# Swaps in a minibinder against chloramphenicol acetyltransferase

This site on chloramphenicol acetyltransferase posed a mixed chemical problem. Its strands offered backbone amides and carbonyls in need of hydrogen-bond partners, while greasy side chains lay close to polar loops and charged groups. A binder had to cover the nonpolar surface without stranding polar atoms away from water.

Target sequence: MVVFVHIASFTSITGGGEFLMEDFTGLSSGVRVFTGNEDYSGTYLTNPTVPSPYRIPTRSFVQIKKHAIVGANVVILPGVEIGEGAVIGANSLVTKNCKPWTVYFGSPAKAIKRRPSENILALENTLKAKVYDSMGNYIAKEKWS

Starting binder, 78 residues: GNSYSGDPGDAIPVVQVEQGDYSVTIYVDKNGDVLYTEVIDDDGVTVKVDVTQNDDGSLDVTIDSNDDPEPMKFRVAA

This is the structural model for those sequences.
């Protein structure tokens, strides 16, 4: 079940490719997700006003895995996977996949430290046990305490 | 707590999108099936929300507002 996905103000997703968010993920304010690129190799003309076949843009898949946090004004380039529980510090430029449970910062973003997962995963299990029964159905809130 | 007690078993908020002059919340039932969307917007802001639930339970979301330069499109995993 999809739970707790948030997109904050002034965030955009552009480029014509696919973008996926998993449970417990959020994009902070001003995030820019790009799912497509012009050709940077010098082989083709660029920008949306140029007709095929003189322009050949690429489309790529961007994914935000469960528990990942994307800080304010982060830029995510096409084809990037933000690993489970990864944290992207504000104003970072993400050019490559981010490892799970790892904090990234900078332009281009680099790993700067590990993010502990144990308590977060335990809290997720506790919350799910209070919200859903063993069949996956919603439990009435008066029974959560 | 007034959040979940206001919609127990009927509607679970699973996606929230906040923009400057509007917000959108998507609700599912206890089985994870889409029930409805809630739009809160300022005067003069139009917001059109299209939610398609795929066979795997994932949601394809398009939010088109006159307050944004282009529509927002994304998928939420099942």
């Amino acid at each position: 079940m999809v739970v707790f996905v948030h997109i904050a103000s002034f965030t955009s997703i552009t480029g014509g490719g696919e973008f996926l968010m998993e449970d417990f993920t959020g994009l902070s304010s001003g995030v820019r997700v790009f799912t497509g690129n012009e050709d940077y190799s010098g082989t083709y003309l660029t920008n949306p006003t140029v007709p095929s076949p003189y322009r050949i843009p690429t489309r790529s898949f961007v994914q935000i895995k469960k528990h990942a946090i994307v800080g304010a004004n982060v830029v995510i380039l096409p084809g990037v996977e933000i690993g489970e529980g990864a944290v992207i510090g504000a104003n970072s430029l993400v050019t490559k996949n981010c490892k799970p449970w790892t904090v990234y910062f900078g332009s281009p973003a680099k790993a700067i430290k590990r993010r502990p997962s144990e308590n977060i995963l335990a809290l997720e299990n506790t919350l799910k046990a209070k919200v859903y029964d063993s069949m996956g159905n919603y439990i009435a809130k008066e029974k959560w305490s | 707590g007034n959040s979940y007690s206001g919609d127990p078993g009927d509607a679970i908020p699973v996606v929230q999108v906040e923009q400057g002059d509007y917000s959108v919340t998507i609700y599912v039932d206890k089985n994870g099936d889409v029930l409805y969307t809630e739009v809160i917007d300022d005067d003069g802001v139009t917001v059109k929300v299209d939610v398609t639930q795929n066979d795997d339970g994932s949601l394809d979301v398009t939010i088109d507002s006159n307050d944004d330069p282009e529509p927002m499109k994304f998928r939420v995993a099942a």

All structures and binding changes described here were predicted by computation, not observed in an experiment. In the starting model, the binder's first strand paired with the target backbone at Val5, Ile7 and Ser9, and its sixth strand paired with target Phe19 and Met21. Each step made one or two swaps in the parent sequence, meaning the best binder up to that point.

1. Valine in place of Gln16, with serine in place of Glu70, matched the parent sequence in predicted binding. On the first strand, valine kept the backbone hydrogen bonds to target Val5 and Ile7 and still lay against target His6. The shorter serine, in a loop, largely withdrew from target Thr14. Neither swap was kept.

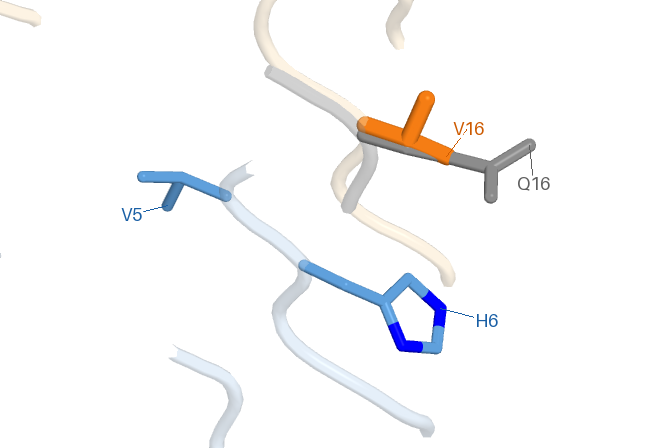
Valine in place of Gln16, with the old side chain gray, the new one orange, and target Val5 and His6 blue. The close-ups each come from a single predicted structure, whose polar contacts are dashed; only those that persist from model to model count as bonds in the text.

2. Asparagine in place of Asp10 seemed to do nothing for computed binding. Neither side chain made a lasting contact with the target from this loop, which probably explained why removing the charge mattered so little. The parent sequence stood.

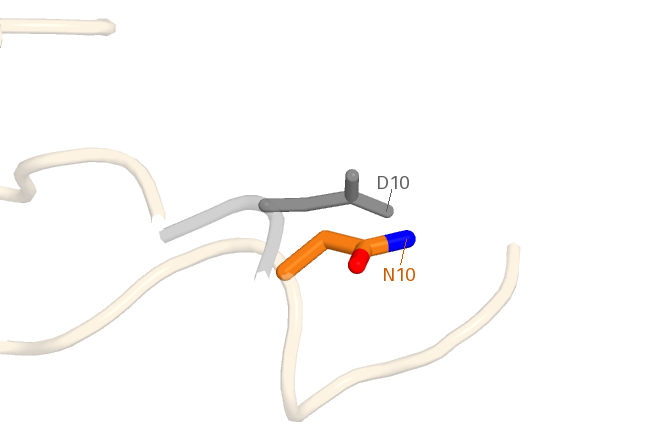
Asparagine in place of Asp10, with no target residue near enough to draw.

3. With alanine in place of both Lys30 and Val76, the modelled association seemed to hold. Loop residue 30 let go of target Asn137 but stayed against target Tyr138 and formed a backbone hydrogen bond to it. On the sixth strand, Ala76 still reached target Val5, suggesting that a smaller nonpolar group could serve there. The pair was set aside.

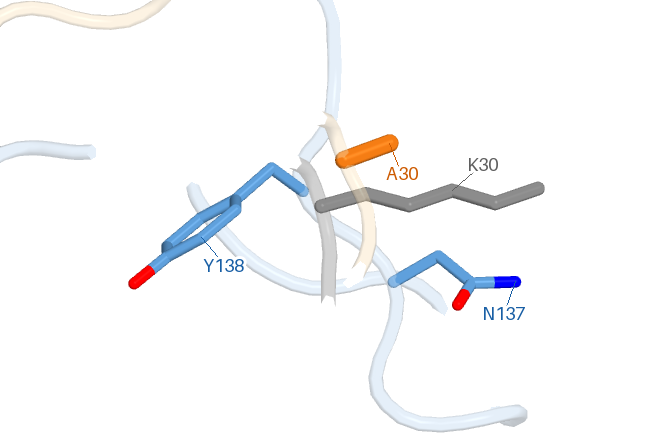
Alanine in place of Lys30, beside target Asn137 and Tyr138.

4. The binder bearing glutamate in place of Gln16 and leucine in place of Phe74 was predicted to stick as well as the parent sequence. Glutamate preserved the glutamine's contacts. Leucine, on the sixth strand, kept target Ile7 and Phe19 and traded target Ile13 for Met21, apparently a fair exchange within one hydrophobic patch. Neither was carried forward.

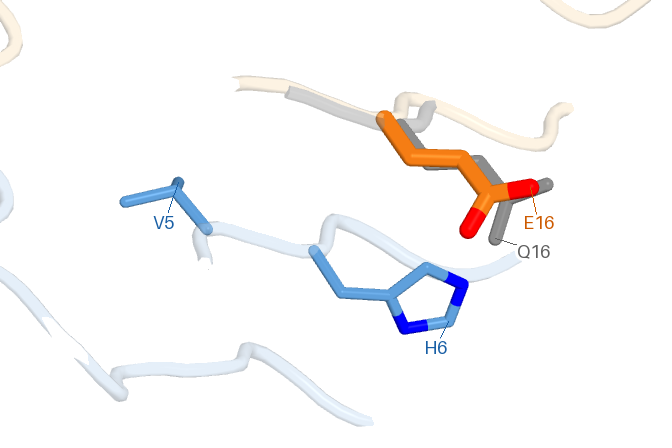
Glutamate in place of Gln16, beside target Val5 and His6.

5. Glutamine in place of Met72 stood level with the parent sequence in the prediction. This sixth-strand methionine had rested on target Ile7 and Ile13, whereas glutamine lay against target Ser12 and hydrogen-bonded to the backbone of target Ile13. The polar contact may have paid for the lost hydrophobic ones. Methionine stayed.

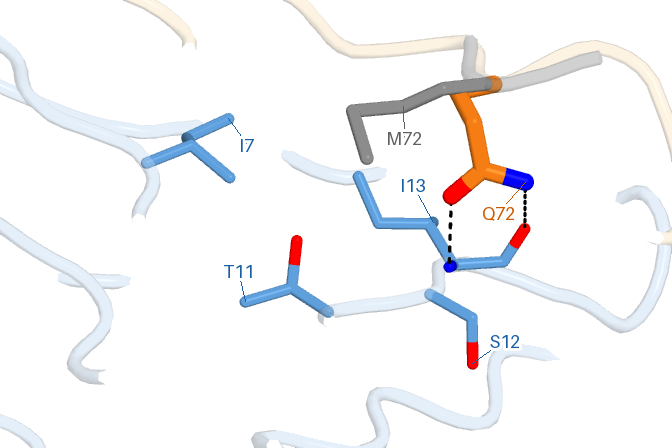
Glutamine in place of Met72, among target Ile7, Thr11, Ser12 and Ile13.

6. Tryptophan in place of Gln16, with tyrosine in place of Pro71, seemed to make no difference to predicted binding. The indole leaned on target Phe4 instead of His6, while loop residue 71 only grazed target Ile13, as before. Position 16 had now kept its strand pairing with very different side chains, so its contribution probably came from the backbone. Both swaps were dropped.

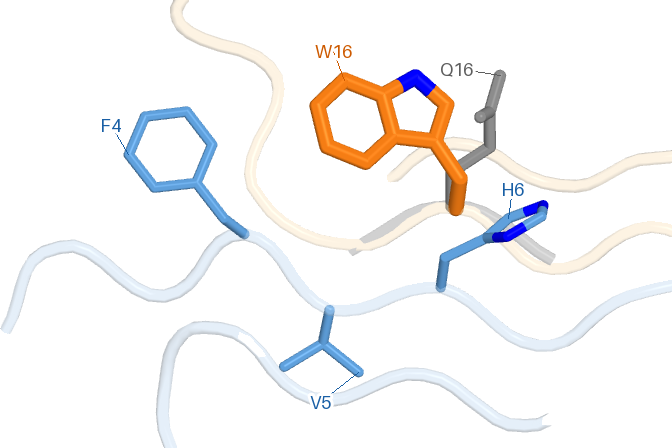
Tryptophan in place of Gln16, near target Phe4, Val5 and His6.

7. With proline in place of Gly20 and arginine in place of Ala77, the computed association seemed to improve. Proline settled against target Phe10, which glycine had only brushed, and may also have stiffened its loop. Arginine kept the sixth strand's contacts with target Leu20 and Met21, adding a backbone hydrogen bond to target Asp23 and a salt bridge to target Glu22, though it approached the like charge of target Lys65. Binder Pro13 and Ala78 also gained contacts, with target Lys141 and Met1 respectively. The credit could not be divided, and both swaps entered the parent sequence.

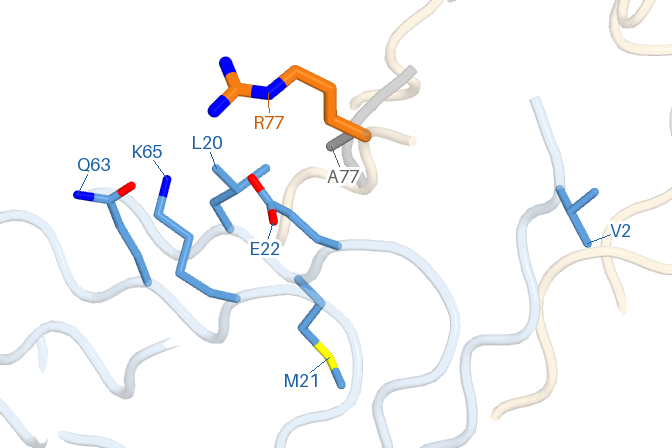
Arginine in place of Ala77, with target residues including Leu20, Met21, Glu22 and Lys65.

8. The binder bearing isoleucine in place of Val14 was expected to stick about as well as the parent sequence. Both first-strand residues touched target Val3 and paired with the backbone of target Val5, so the extra carbon apparently found little to do. Valine remained.

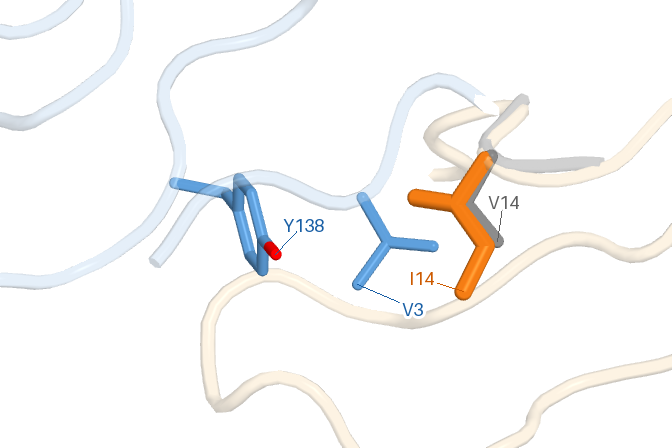
Isoleucine in place of Val14, near target Val3 and Tyr138.

9. Leucine in place of Lys30 outperformed the parent sequence in predicted binding. In the parent's model, lysine held target Tyr138 only through the backbone; leucine kept that hydrogen bond and also nestled against the tyrosine, a plausible partner for a branched hydrocarbon. Target Lys141 meanwhile gained a backbone hydrogen bond with binder Gly9 and contact with binder Ile12, so the benefit may have spread beyond the swapped residue. Leucine was carried forward.

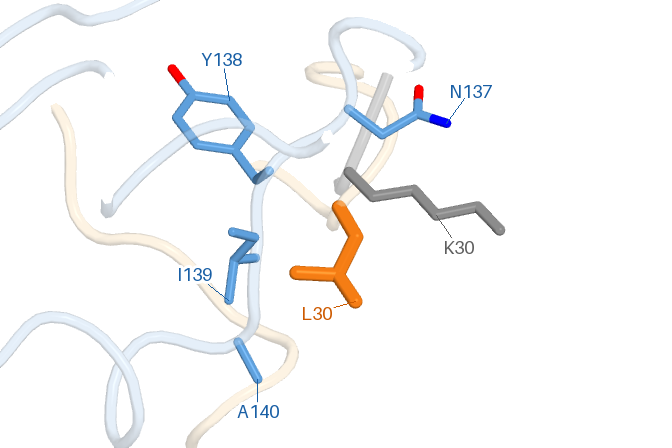
Leucine in place of Lys30, alongside target Asn137, Tyr138, Ile139 and Ala140.

10. Leucine in place of Gln19, with aspartate in place of Val76, seemed to hurt predicted binding badly. The first-strand glutamine had hydrogen-bonded to the backbone of target Phe10 and Thr11, which a leucine side chain could not do. Aspartate gave up valine's hydrophobic contacts with target Val3 and Val5 and brought a negative charge near target Asp23. Either mismatch could have been costly, and both swaps were discarded.

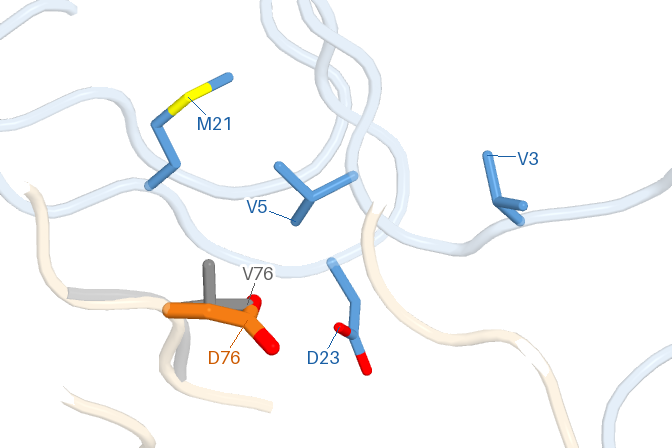
Aspartate in place of Val76, among target Val3, Val5, Met21 and Asp23.

11. With tryptophan in place of Val17 and leucine in place of Glu70, the modelled association seemed to deteriorate. Tryptophan reached from the first strand to target Ile13 as well as Ile7, but binder Val15 lost target Val5, and binder Gln19 lost its bond to target Thr11. Leucine gave up target Thr14. Since loosening that contact had been tolerated in step 1, crowding by the indole was a reasonable suspect, though untested alone. The parent sequence stood.

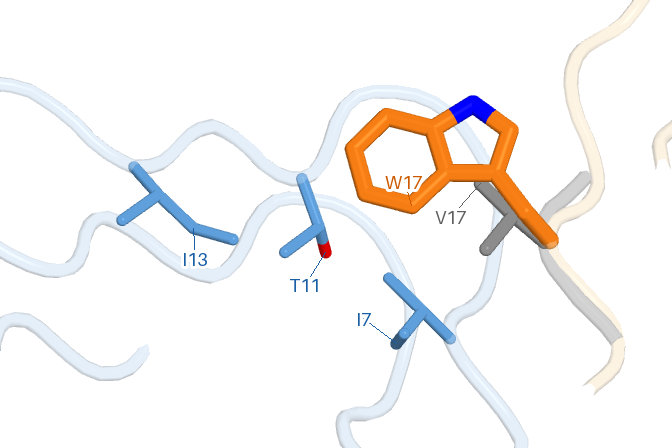
Tryptophan in place of Val17, near target Ile7, Thr11 and Ile13.

12. The binder bearing histidine in place of Met72 and isoleucine in place of Val76 was predicted to stick worse than the parent sequence. Histidine left target Ile7 and Ile13 to hydrogen-bond with target Thr11, which lost its bond to binder Gln19. Isoleucine retained target Val5 but not Val3. Glutamine at 72 had shed the same hydrophobic contacts harmlessly, so competition for Thr11 or a poorer fit at 76 seemed likelier causes. Neither swap was kept.

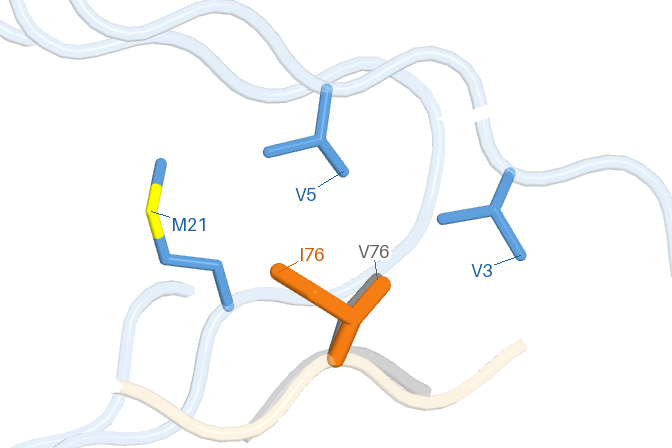
Isoleucine in place of Val76, beside target Val3, Val5 and Met21.

13. Tryptophan in place of Pro20, with asparagine in place of Arg77, underperformed the parent sequence in the prediction. Tryptophan still met target Phe10, though without proline's backbone restraint. Asparagine stayed paired with target Met21 but lost target Leu20 and the backbone bond to target Asp23, and binder Ala78 parted from target Met1. A looser end to the sixth strand may have contributed. Both swaps were rejected.

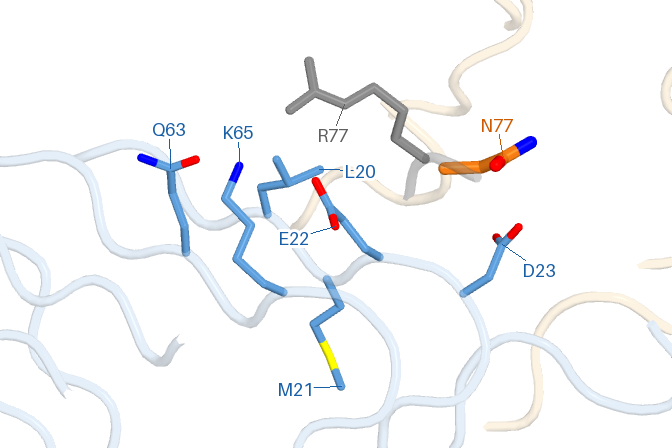
Asparagine in place of Arg77, with target residues including Leu20, Met21, Glu22 and Asp23.

14. Proline in place of Asp10, with glutamate in place of Leu30, seemed to leave computed binding unchanged. Both new residues lay against target Tyr138, although position 30 lost its backbone bond there. Binder Gly9 and Ile12 released target Lys141, while contacts appeared at target Met1 and Val2. Gains may have offset losses, so this did not establish glutamate as leucine's equal. The pair was not retained.

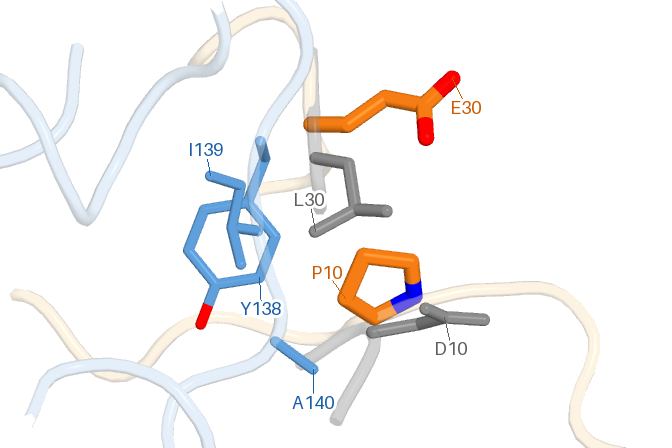
Glutamate in place of Leu30 and proline in place of Asp10, near target Tyr138, Ile139 and Ala140.

15. With arginine in place of Asp67, the predicted association seemed to hold. This loop position had no persistent partner on the target before or after, which was presumably why even a charge reversal passed unnoticed. Aspartate stayed.

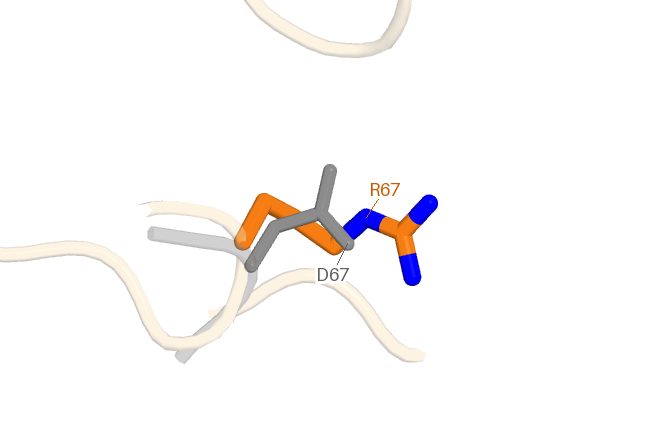
Arginine in place of Asp67, with no target residue within drawing range.

16. The binder bearing methionine in place of Ile12 and phenylalanine in place of Met72 was computed to stick worse than the parent sequence. On the first strand, methionine kept target Tyr138 and Trp144 but exchanged target Lys141 for Phe4; binder Gly9 and Pro13 lost that lysine too. Phenylalanine kept target Ile13 but shifted from target Ile7 to Thr11, whose bond to binder Gln19 again disappeared. Either disturbance might have been responsible, and neither swap was kept.

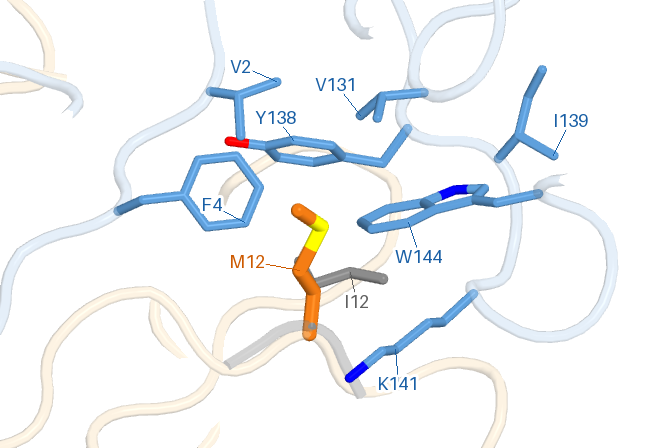
Methionine in place of Ile12, with target residues including Phe4, Tyr138, Lys141 and Trp144.

17. Asparagine in place of Asp10, with glutamine in place of Asp29, outperformed the parent sequence in predicted binding. The contacts hardly explained it: Asn10 had no stable partner, loop residue 29 still only skimmed target Tyr138, and the visible gain was binder Ile12 meeting target Ala140. Both swaps removed negative charge, which may have mattered. Asparagine alone had been neutral in step 2, but in an earlier parent, so glutamine could not take sole credit. Both were kept.

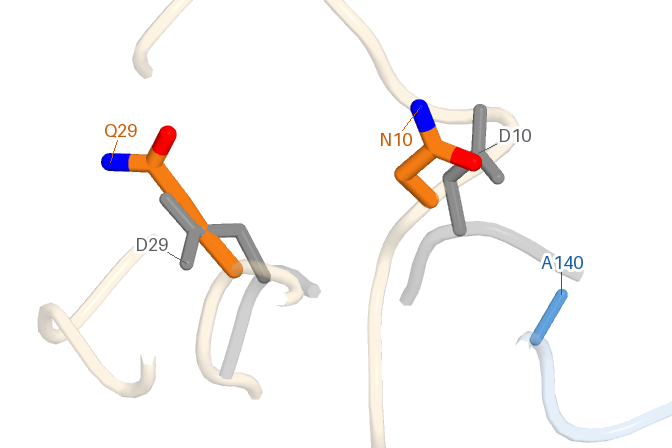
Glutamine in place of Asp29 and asparagine in place of Asp10, with target Ala140.

The best design overall came from step 17 and carried Asn10, Pro20, Gln29, Leu30 and Arg77. It was predicted to bind far better than the starting binder, and its interface was modelled with confidence.

Final sequence: GNSYSGDPGNAIPVVQVEQPDYSVTIYVQLNGDVLYTEVIDDDGVTVKVDVTQNDDGSLDVTIDSNDDPEPMKFRVRA

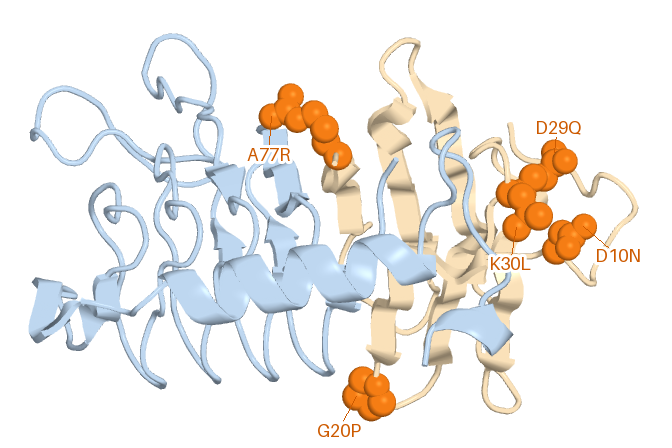
The whole final complex, with the target pale blue, the binder pale orange, and side chains that differ from the start as orange spheres.

The predictions favored a binder that paired its first and sixth strands with the target backbone, through binder positions 14, 16, 18, 75 and 77. Alongside these, binder Val14, Val15, Val17, Phe74 and Val76 covered the target's hydrophobic surface. Position 16 accepted varied side chains, and leucine at 74, alanine at 76 and glutamine at 72 were tolerated. Position 19 appeared to want a side-chain hydrogen-bond partner for the target backbone: its bond to target Thr11 vanished in most of the weaker designs, although no step isolated that effect.

At the margins, the models favored isoleucine at 12 and leucine at 30 against target Tyr138, proline at 20 together with arginine at 77, and neutral amides at 10 and 29 as a pair. Arginine's contact with target Leu20 and its backbone pairing persisted in later models, whereas its salt bridge did not. The predictions argued against an acid at 76 near target Asp23, a nonpolar residue at 19, a ring at 17 or 72 near target Thr11, methionine at 12, and giving up Pro20 and Arg77, though each of those warnings came from swaps made in pairs.